The target is a phage tail assembly chaperone from Nitrosomonas eutropha, or possibly one domain of it, and the starting design is a helical minibinder of 75 residues.

Target: MLISIESLKTQGGFSDKPVKRTITWRQSDEEFTGDVYVRPLSYASAVADLRSINDDLDPVASRIASSITDEQGKPIFTVQDITGEADPDRGALNGSLTIALLNVIAEVNGLGKQQS

Starting design: SRRELRARLERLFLQVLAFYISGSDYVDDAIEYLARNVPPGARDATRDFMRENTEKITAMNYDEYFDEFMRLVEN

Predicted structure:
């Protein structure tokens, strides 16, 4: 194969292209399934977000907001969407969904403990 | 209020899980911070609960484990 920008785009040779993943979570004893695009974490964002112990979810919310995107890599959540500050009647993102998003982010980025 | 306490503890609970999922070196620090925010009588149980269960919680069954944690704290 001749290496070129176009052939690498076709193969997924650029490391920061969003990756499509299917996630599943439970809410009120119902199981939900959805597709998301996951953008690789920047090192600075990942390190800064998870070095400090906080009283709120802002670092966790920032990781999700920066990593979960549309197909073009544009974030689909704000930090306030996740923390619940965007809409008091809606509240914070569901805990099970939050964990599912963090798990898929970790999978795409090769983080956390390996399953053998 | 009780609603406010539950919301705050859920945020700290999720912080521990996020650190674990991400492979952070600071998981034990996050557990300790959570423990310092529960009543003194529940602190040892909180540390034990999180050390024993964090891996299972991140794999599945978040709601069941958080409810069990809240019962432990409110006991």
């Amino acid at each position: 194969m001749l290496i070129s920008i176009e052939s690498l785009k076709t193969q997924g040779g650029f490391s920061d292209k969003p990756v499509k993943r299917t996630i599943t979570w439970r809410q009120s004893d119902e199981e939900f399934t959805g597709d998301v695009y996951v953008r690789p974490l920047s090192y600075a964002s990942a390190v800064a977000d998870l070095r400090s112990i906080n009283d709120d979810l802002d670092p966790v919310a920032s990781r999700i907001a920066s990593s979960i995107t549309d197909e073009q890599g544009k974030p689909i959540f704000t930090v306030q969407d996740i923390t619940g500050e965007a809409d008091p009647d809606r509240g914070a993102l569901n805990g099970s969904l939050t964990i599912a998003l963090l798990n898929v982010i970790a999978e795409v980025n090769g983080l956390g403990k390996q399953q053998s | 209020s009780r609603r406010e306490l539950r919301a705050r503890l859920e945020r700290l609970f999720l912080q521990v899980l996020a650190f674990y999922i991400s492979g952070s070196d600071y998981v034990d620090d996050a557990i300790e911070y959570l423990a310092r925010n529960v009543p003194p009588g529940a602190r040892d149980a909180t540390r034990d609960f999180m050390r024993e269960n964090t891996e299972k919680i991140t794999a599945m069954n978040y709601d069941e484990y958080f409810d069990e944690f809240m019962r432990l704290v409110e006991n």

The binder's first helix supplies most of the interface: Phe19 lies against target Leu50 and Ile53, and Ile21 against target Ile99, Leu102 and Asn103. Helix 2 also meets target Ile53, while a later loop and helix 4 reach target Arg26, Ser96 and Ile99. All structures and binding effects here are computed, not measured. Each variant is compared with the parent, the best design so far, and its swaps carry forward only if it does better.

Compared with the parent, L12T/F19Y shows essentially no change in predicted affinity. In helix 1, Tyr19 keeps the ring's packing and adds a hydrogen bond to the backbone of target Leu50, while Thr12 loses leucine's contact with target Asp55. The gain and loss may cancel.

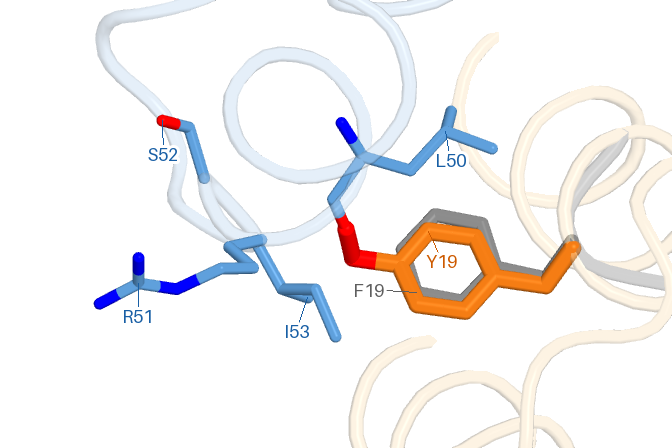
F19Y beside target Leu50 and Ile53, with the old side chain gray, the new one orange and target residues blue. Each close-up shows one of several predicted models, with close polar atoms joined by dashes; the discussion ignores those that don't recur across predictions.

Following L12W/D29L, the binder is expected to bind less tightly. Position 12 moves from target Asp55 to Ile53, and position 29, in helix 2, from target Ile53 to Leu50. Binder Tyr26 loses target Arg51, suggesting that the new hydrophobic groups disturb neighboring packing.

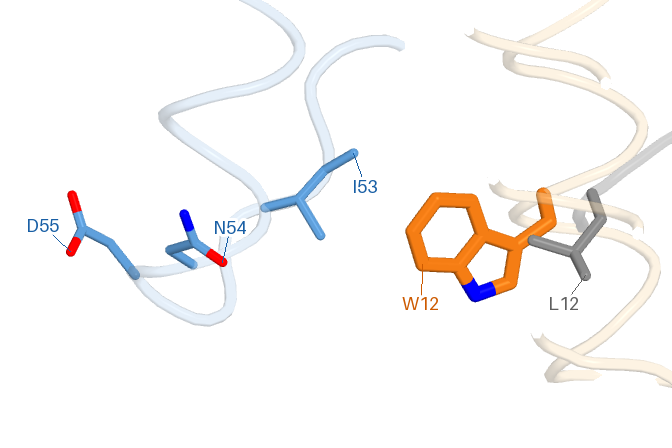
L12W with target Ile53, Asn54 and Asp55.

With E10K/I21D/G23F/E55K, the modelled complex shows severely impaired binding. Asp21 gives up isoleucine's packing on target Ile99, Leu102 and Asn103 for a backbone hydrogen bond to target Gly112. Loop residue Phe23 gains target Asp49, Leu50 and Arg63, the pose shifts, and neither lysine makes much contact. A charge probably suits the largely hydrophobic site of position 21 poorly, though its effect is not isolated.

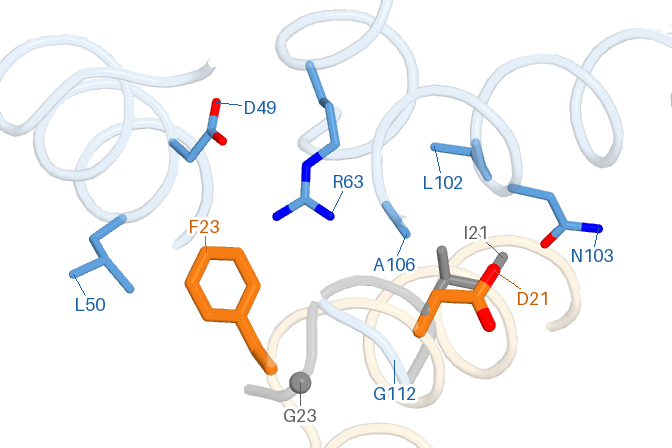
I21D/G23F with target Asp49, Leu50, Arg63, Leu102 and Gly112.

F19I/T58L is predicted to be far worse than the parent. Ile19 only grazes target Leu50 and Ile53, perhaps lacking the ring's reach. In the loop, position 58 trades a backbone hydrogen bond to target Asn103 for packing against target Ile99.

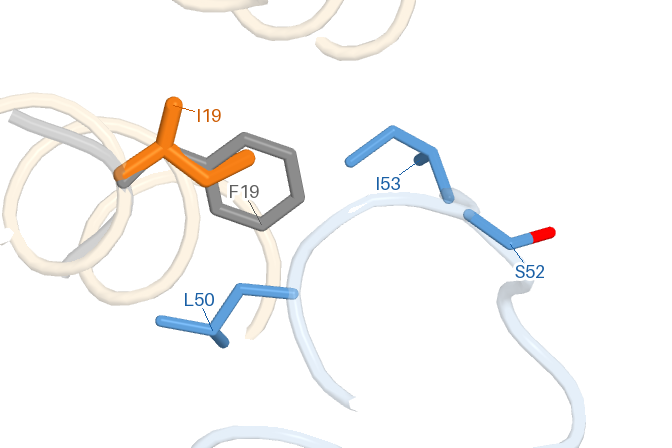
F19I with target Leu50, Ser52 and Ile53.

Upon Q15D/Y62N, the complex is predicted to form about as readily. Asp15 loses glutamine's contacts with target Ile53 and Asn54, and sits against target Val60, near the like charge of target Asp58. In helix 4, Asn62 keeps target Ile99 and hydrogen-bonds to target Ser96. New contacts from binder Ala59 may offset the repulsion.

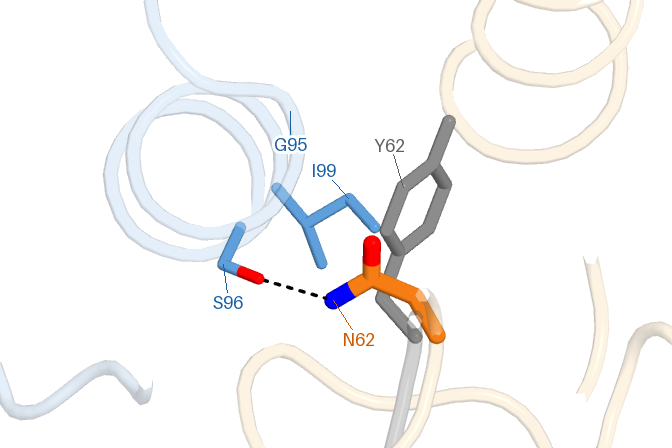
Y62N with target Gly95, Ser96 and Ile99.

Applied to the parent, E10I/R11K disfavors binding in the model. Position 10 has little contact either way. Lys11 still rests on target Leu57 but loses arginine's hydrogen bond to the backbone of target Asp55, so preserving charge may not be enough here.

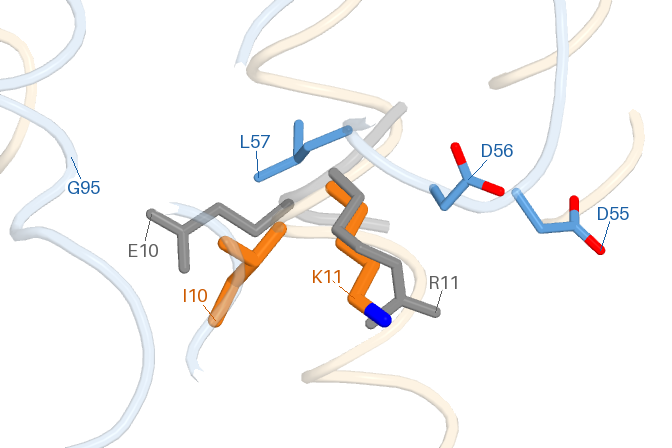
E10I/R11K with target Asp55, Leu57 and Gly95.

Relative to the parent, R8K/I21L/S22T/Y62R shows a large loss of predicted affinity. Lys8 retains the salt bridge to target Asp55, and Arg62 retains target Gly95 and Ile99. However, Leu21 merely skims the patch that isoleucine packed against, and Thr22 loses serine's hydrogen bond to target Arg63. Even chemically similar side chains may have an unsuitable shape.

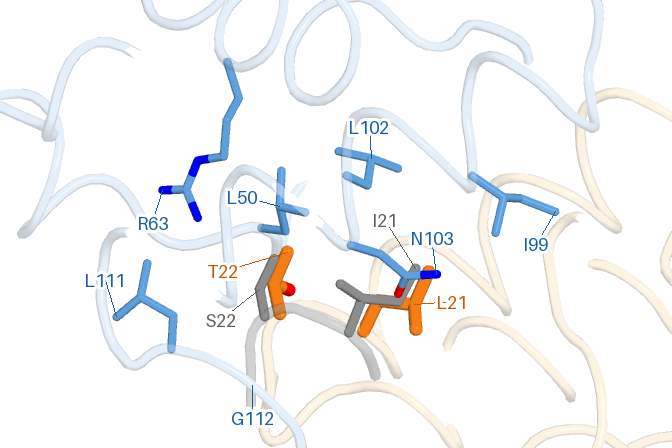
I21L/S22T with target Arg63, Ile99, Leu102 and Asn103.

After Y26L/D29P, the binder is expected to bind more tightly, and it becomes the parent. In helix 2, Leu26 keeps tyrosine's contact with target Arg51, while Pro29 eases off target Ile53 and binder Ala30 packs there. Farther away, binder Ala59 gains packing on target Trp25 and a backbone hydrogen bond with target Arg26. The benefit may therefore come from how the whole binder settles.

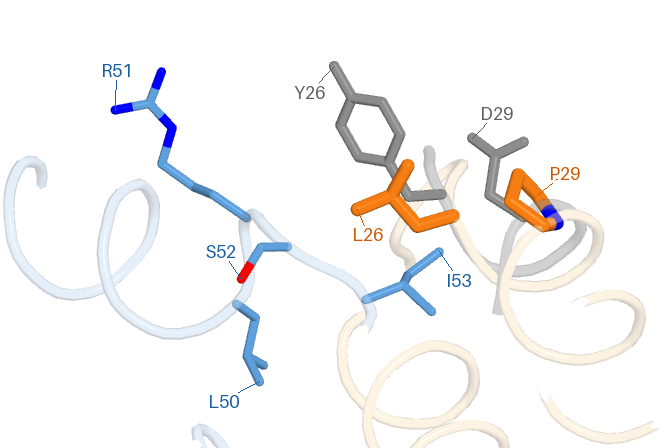
Y26L/D29P with target Leu50, Arg51 and Ile53.

With T58M/A59V, predicted binding is greatly impaired. In the parent, Thr58 hardly meets the target, but Ala59 fits against target Trp25 and Ala100. Larger side chains may crowd this loop, although the variant cannot be placed reliably enough to read its contacts.

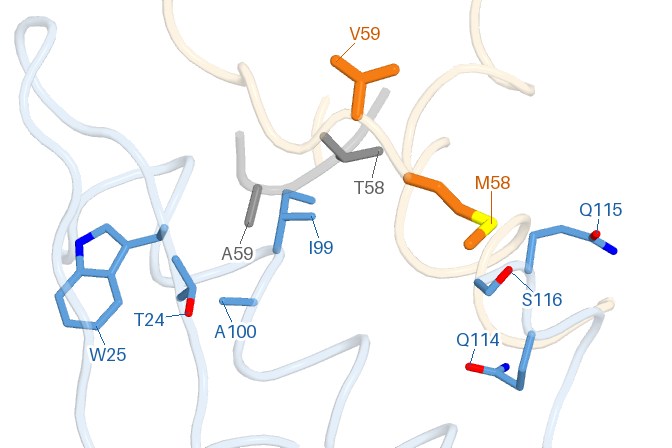
T58M/A59V laid onto the parent's pose, with target Trp25, Ile99 and Ala100.

L17V/A30R is computed to be about equivalent to the parent. Val17 touches target Ile99 as leucine did, and Arg30 replaces packing on target Ile53 with a hydrogen bond to its backbone. Helix 1 exchanges several contacts without evident net benefit.

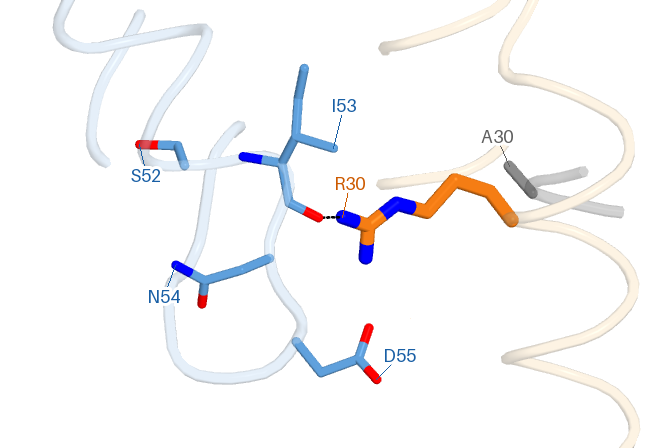
A30R with target Ser52, Ile53 and Asn54.

Upon M60Y/Y62H, the complex is predicted to form far less readily. Loop residue Met60 spans target Thr24, Trp25, Arg26 and Glu31, whereas Tyr60 keeps only target Arg26. His62 preserves tyrosine's packing, but binder Ile21 loses target Ile99. A rigid ring at 60 may follow the target's strand poorly.

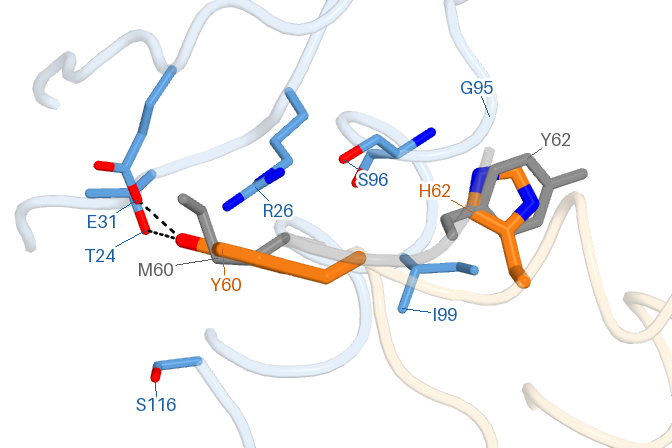
M60Y/Y62H with target Thr24, Arg26, Ser96 and Ile99.

Applied to the parent, L12K/A18H favors binding in the model, and both swaps carry forward. In helix 1, Ala18 touches only target Val60; His18 also reaches target Pro59, Arg63 and Leu102. Filling this space plausibly outweighs the contacts that binder positions 8 and 12 lose with target Asp55.

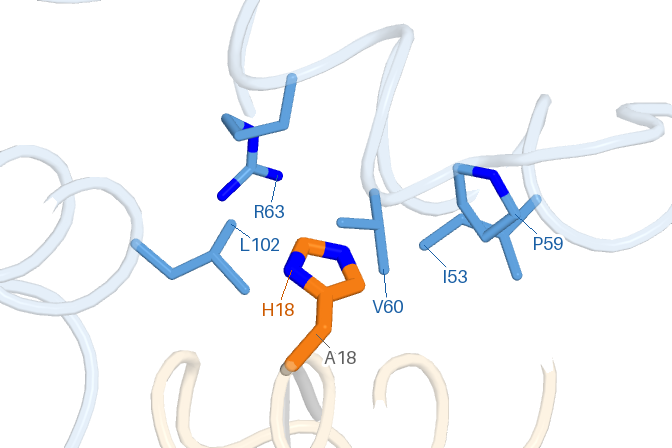
A18H with target Pro59, Val60, Arg63 and Leu102.

Against the new parent, Y33K/M60Q shows essentially no change in predicted affinity. Tyr33, in helix 2, has no lasting contact by now, and Lys33 just brushes target Ser52. Gln60 exchanges methionine's broad packing for hydrogen bonds to target Thr24, apparently an even trade.

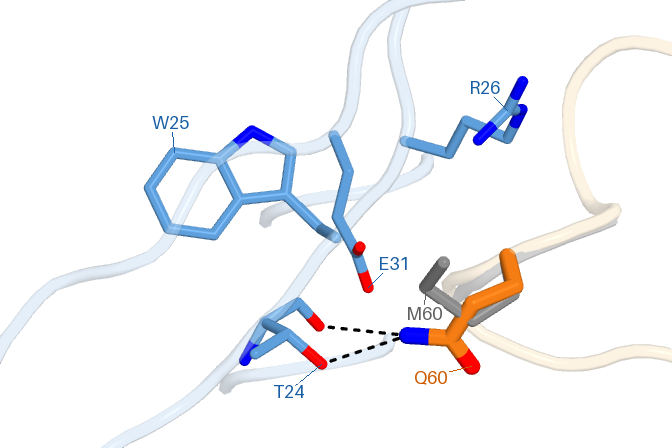
M60Q with target Thr24, Trp25, Arg26 and Glu31.

Following I21F/A59L, the binder is expected to bind far less tightly. Phe21 leaves the patch around target Ile99 and Leu102 for target Lys113 and Gln115. Leu59 keeps target Ala100 but exchanges target Trp25 and Arg26 for Ser96 and Ile99, and binder Met60 loses target Thr24 and Trp25. Either new side chain, or both, may be too bulky for its site.

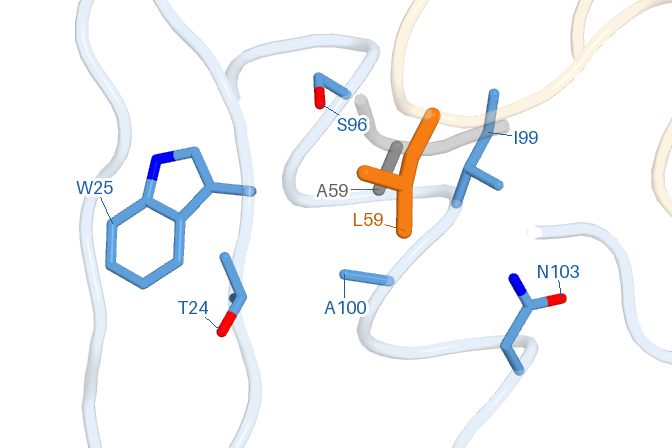
A59L with target Trp25, Ser96, Ile99 and Ala100.

With Q15M/L17A/Y33K/M60Q, the modelled complex shows improved binding, and this variant becomes the parent. Met15 adds target Ser52 and Ile53 to glutamine's contact with target Pro59, while Ala17 largely withdraws from target Ile99. Lys33 now packs against target Ile53 and hydrogen-bonds to the backbone of target Ser52 and Asp55; Gln60 again bonds to target Thr24. Since Y33K/M60Q alone is neutral, the gain seems to need at least one helix 1 swap, possibly cooperating with Lys33.

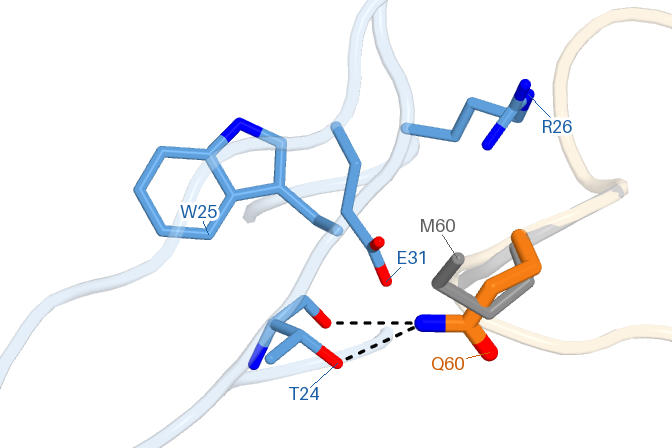
M60Q in this variant, with target Thr24, Trp25, Arg26 and Glu31.

I57V/D63E is computed to be roughly equivalent to the parent. In the loop, Val57 preserves isoleucine's contact with target Ile99. In helix 4, Asp63 only skims the target, whereas the longer Glu63 rests on target Gln27 and hydrogen-bonds to the backbone of target Ser28. These extra contacts seem to add little.

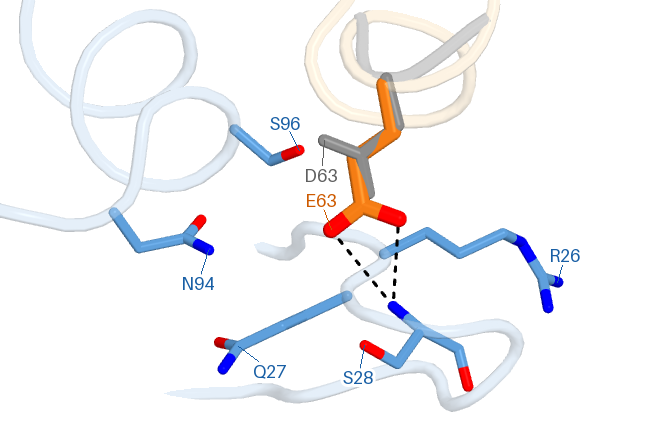
D63E with target Arg26, Gln27 and Ser28.

Upon R11L/A17E/H18M/Y62R, the complex is predicted to form far less readily. Leu11 cannot make arginine's salt bridge to target Asp58, and Met18 keeps histidine's packing but lacks the hydrogen bond that His18 now makes to target Asp49. Glu17 and Arg62 both bring charged side chains against target Ile99, which binder Ile21 loses. Hydrophobic groups near acids and charges near a hydrophobic patch could each contribute.

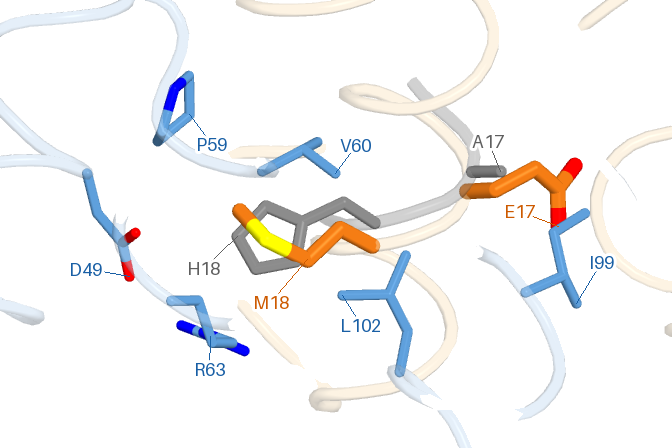
A17E/H18M with target Asp49, Pro59, Arg63 and Ile99.

Applied to the parent, L9V/H18N is about neutral for predicted binding. Position 9 makes no lasting contact with either side chain. Asn18 gives up target Asp49 and Pro59, but keeps target Val60 and Leu102 and hydrogen-bonds to target Arg63, while binder Glu64 gains a salt bridge to target Arg26. A smaller polar side chain can apparently stand in for histidine.

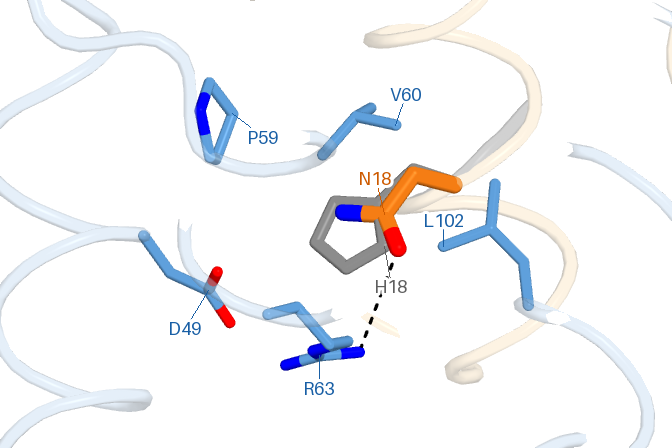
H18N with target Asp49, Val60, Arg63 and Leu102.

The best design overall carries L12K/Q15M/L17A/A18H/Y26L/D29P/Y33K/M60Q. It is predicted to bind far better than the starting design, and its interface is modelled with confidence.

Final design: SRRELRARLERKFLMVAHFYISGSDLVDPAIEKLARNVPPGARDATRDFMRENTEKITAQNYDEYFDEFMRLVEN

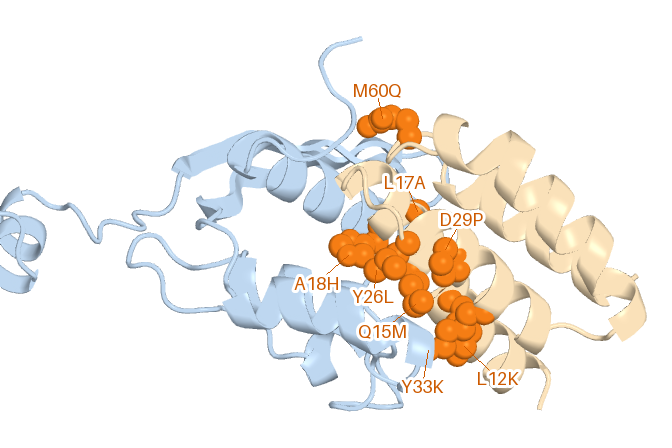
The whole final complex, with the target pale blue, the binder pale orange and side chains that differ from the start as orange spheres.

The predictions favor a binder that covers the target's hydrophobic patches with well-fitted side chains and pairs with the polar groups beside them. On helix 1, that means arginine at 11 for target Asp58, methionine at 15 for target Ile53 and Pro59, a side chain that both packs and hydrogen-bonds at 18 (histidine or asparagine), an aromatic ring at 19, and isoleucine at 21 for target Ile99 and Leu102. On helix 2, Leu26, Pro29 and Lys33 gather around target Ile53. The loop does best with a small alanine at 59, whose backbone pairs with target Arg26, and a flexible methionine or glutamine at 60, while Tyr62 covers target Gly95, Ser96 and Ile99. The predictions disfavor replacing binder Arg11 or Ile21, removing the ring at 19, enlarging 58 or 59, and placing tyrosine at 60 or arginine at 62, though each of these warnings comes from variants with several swaps at once.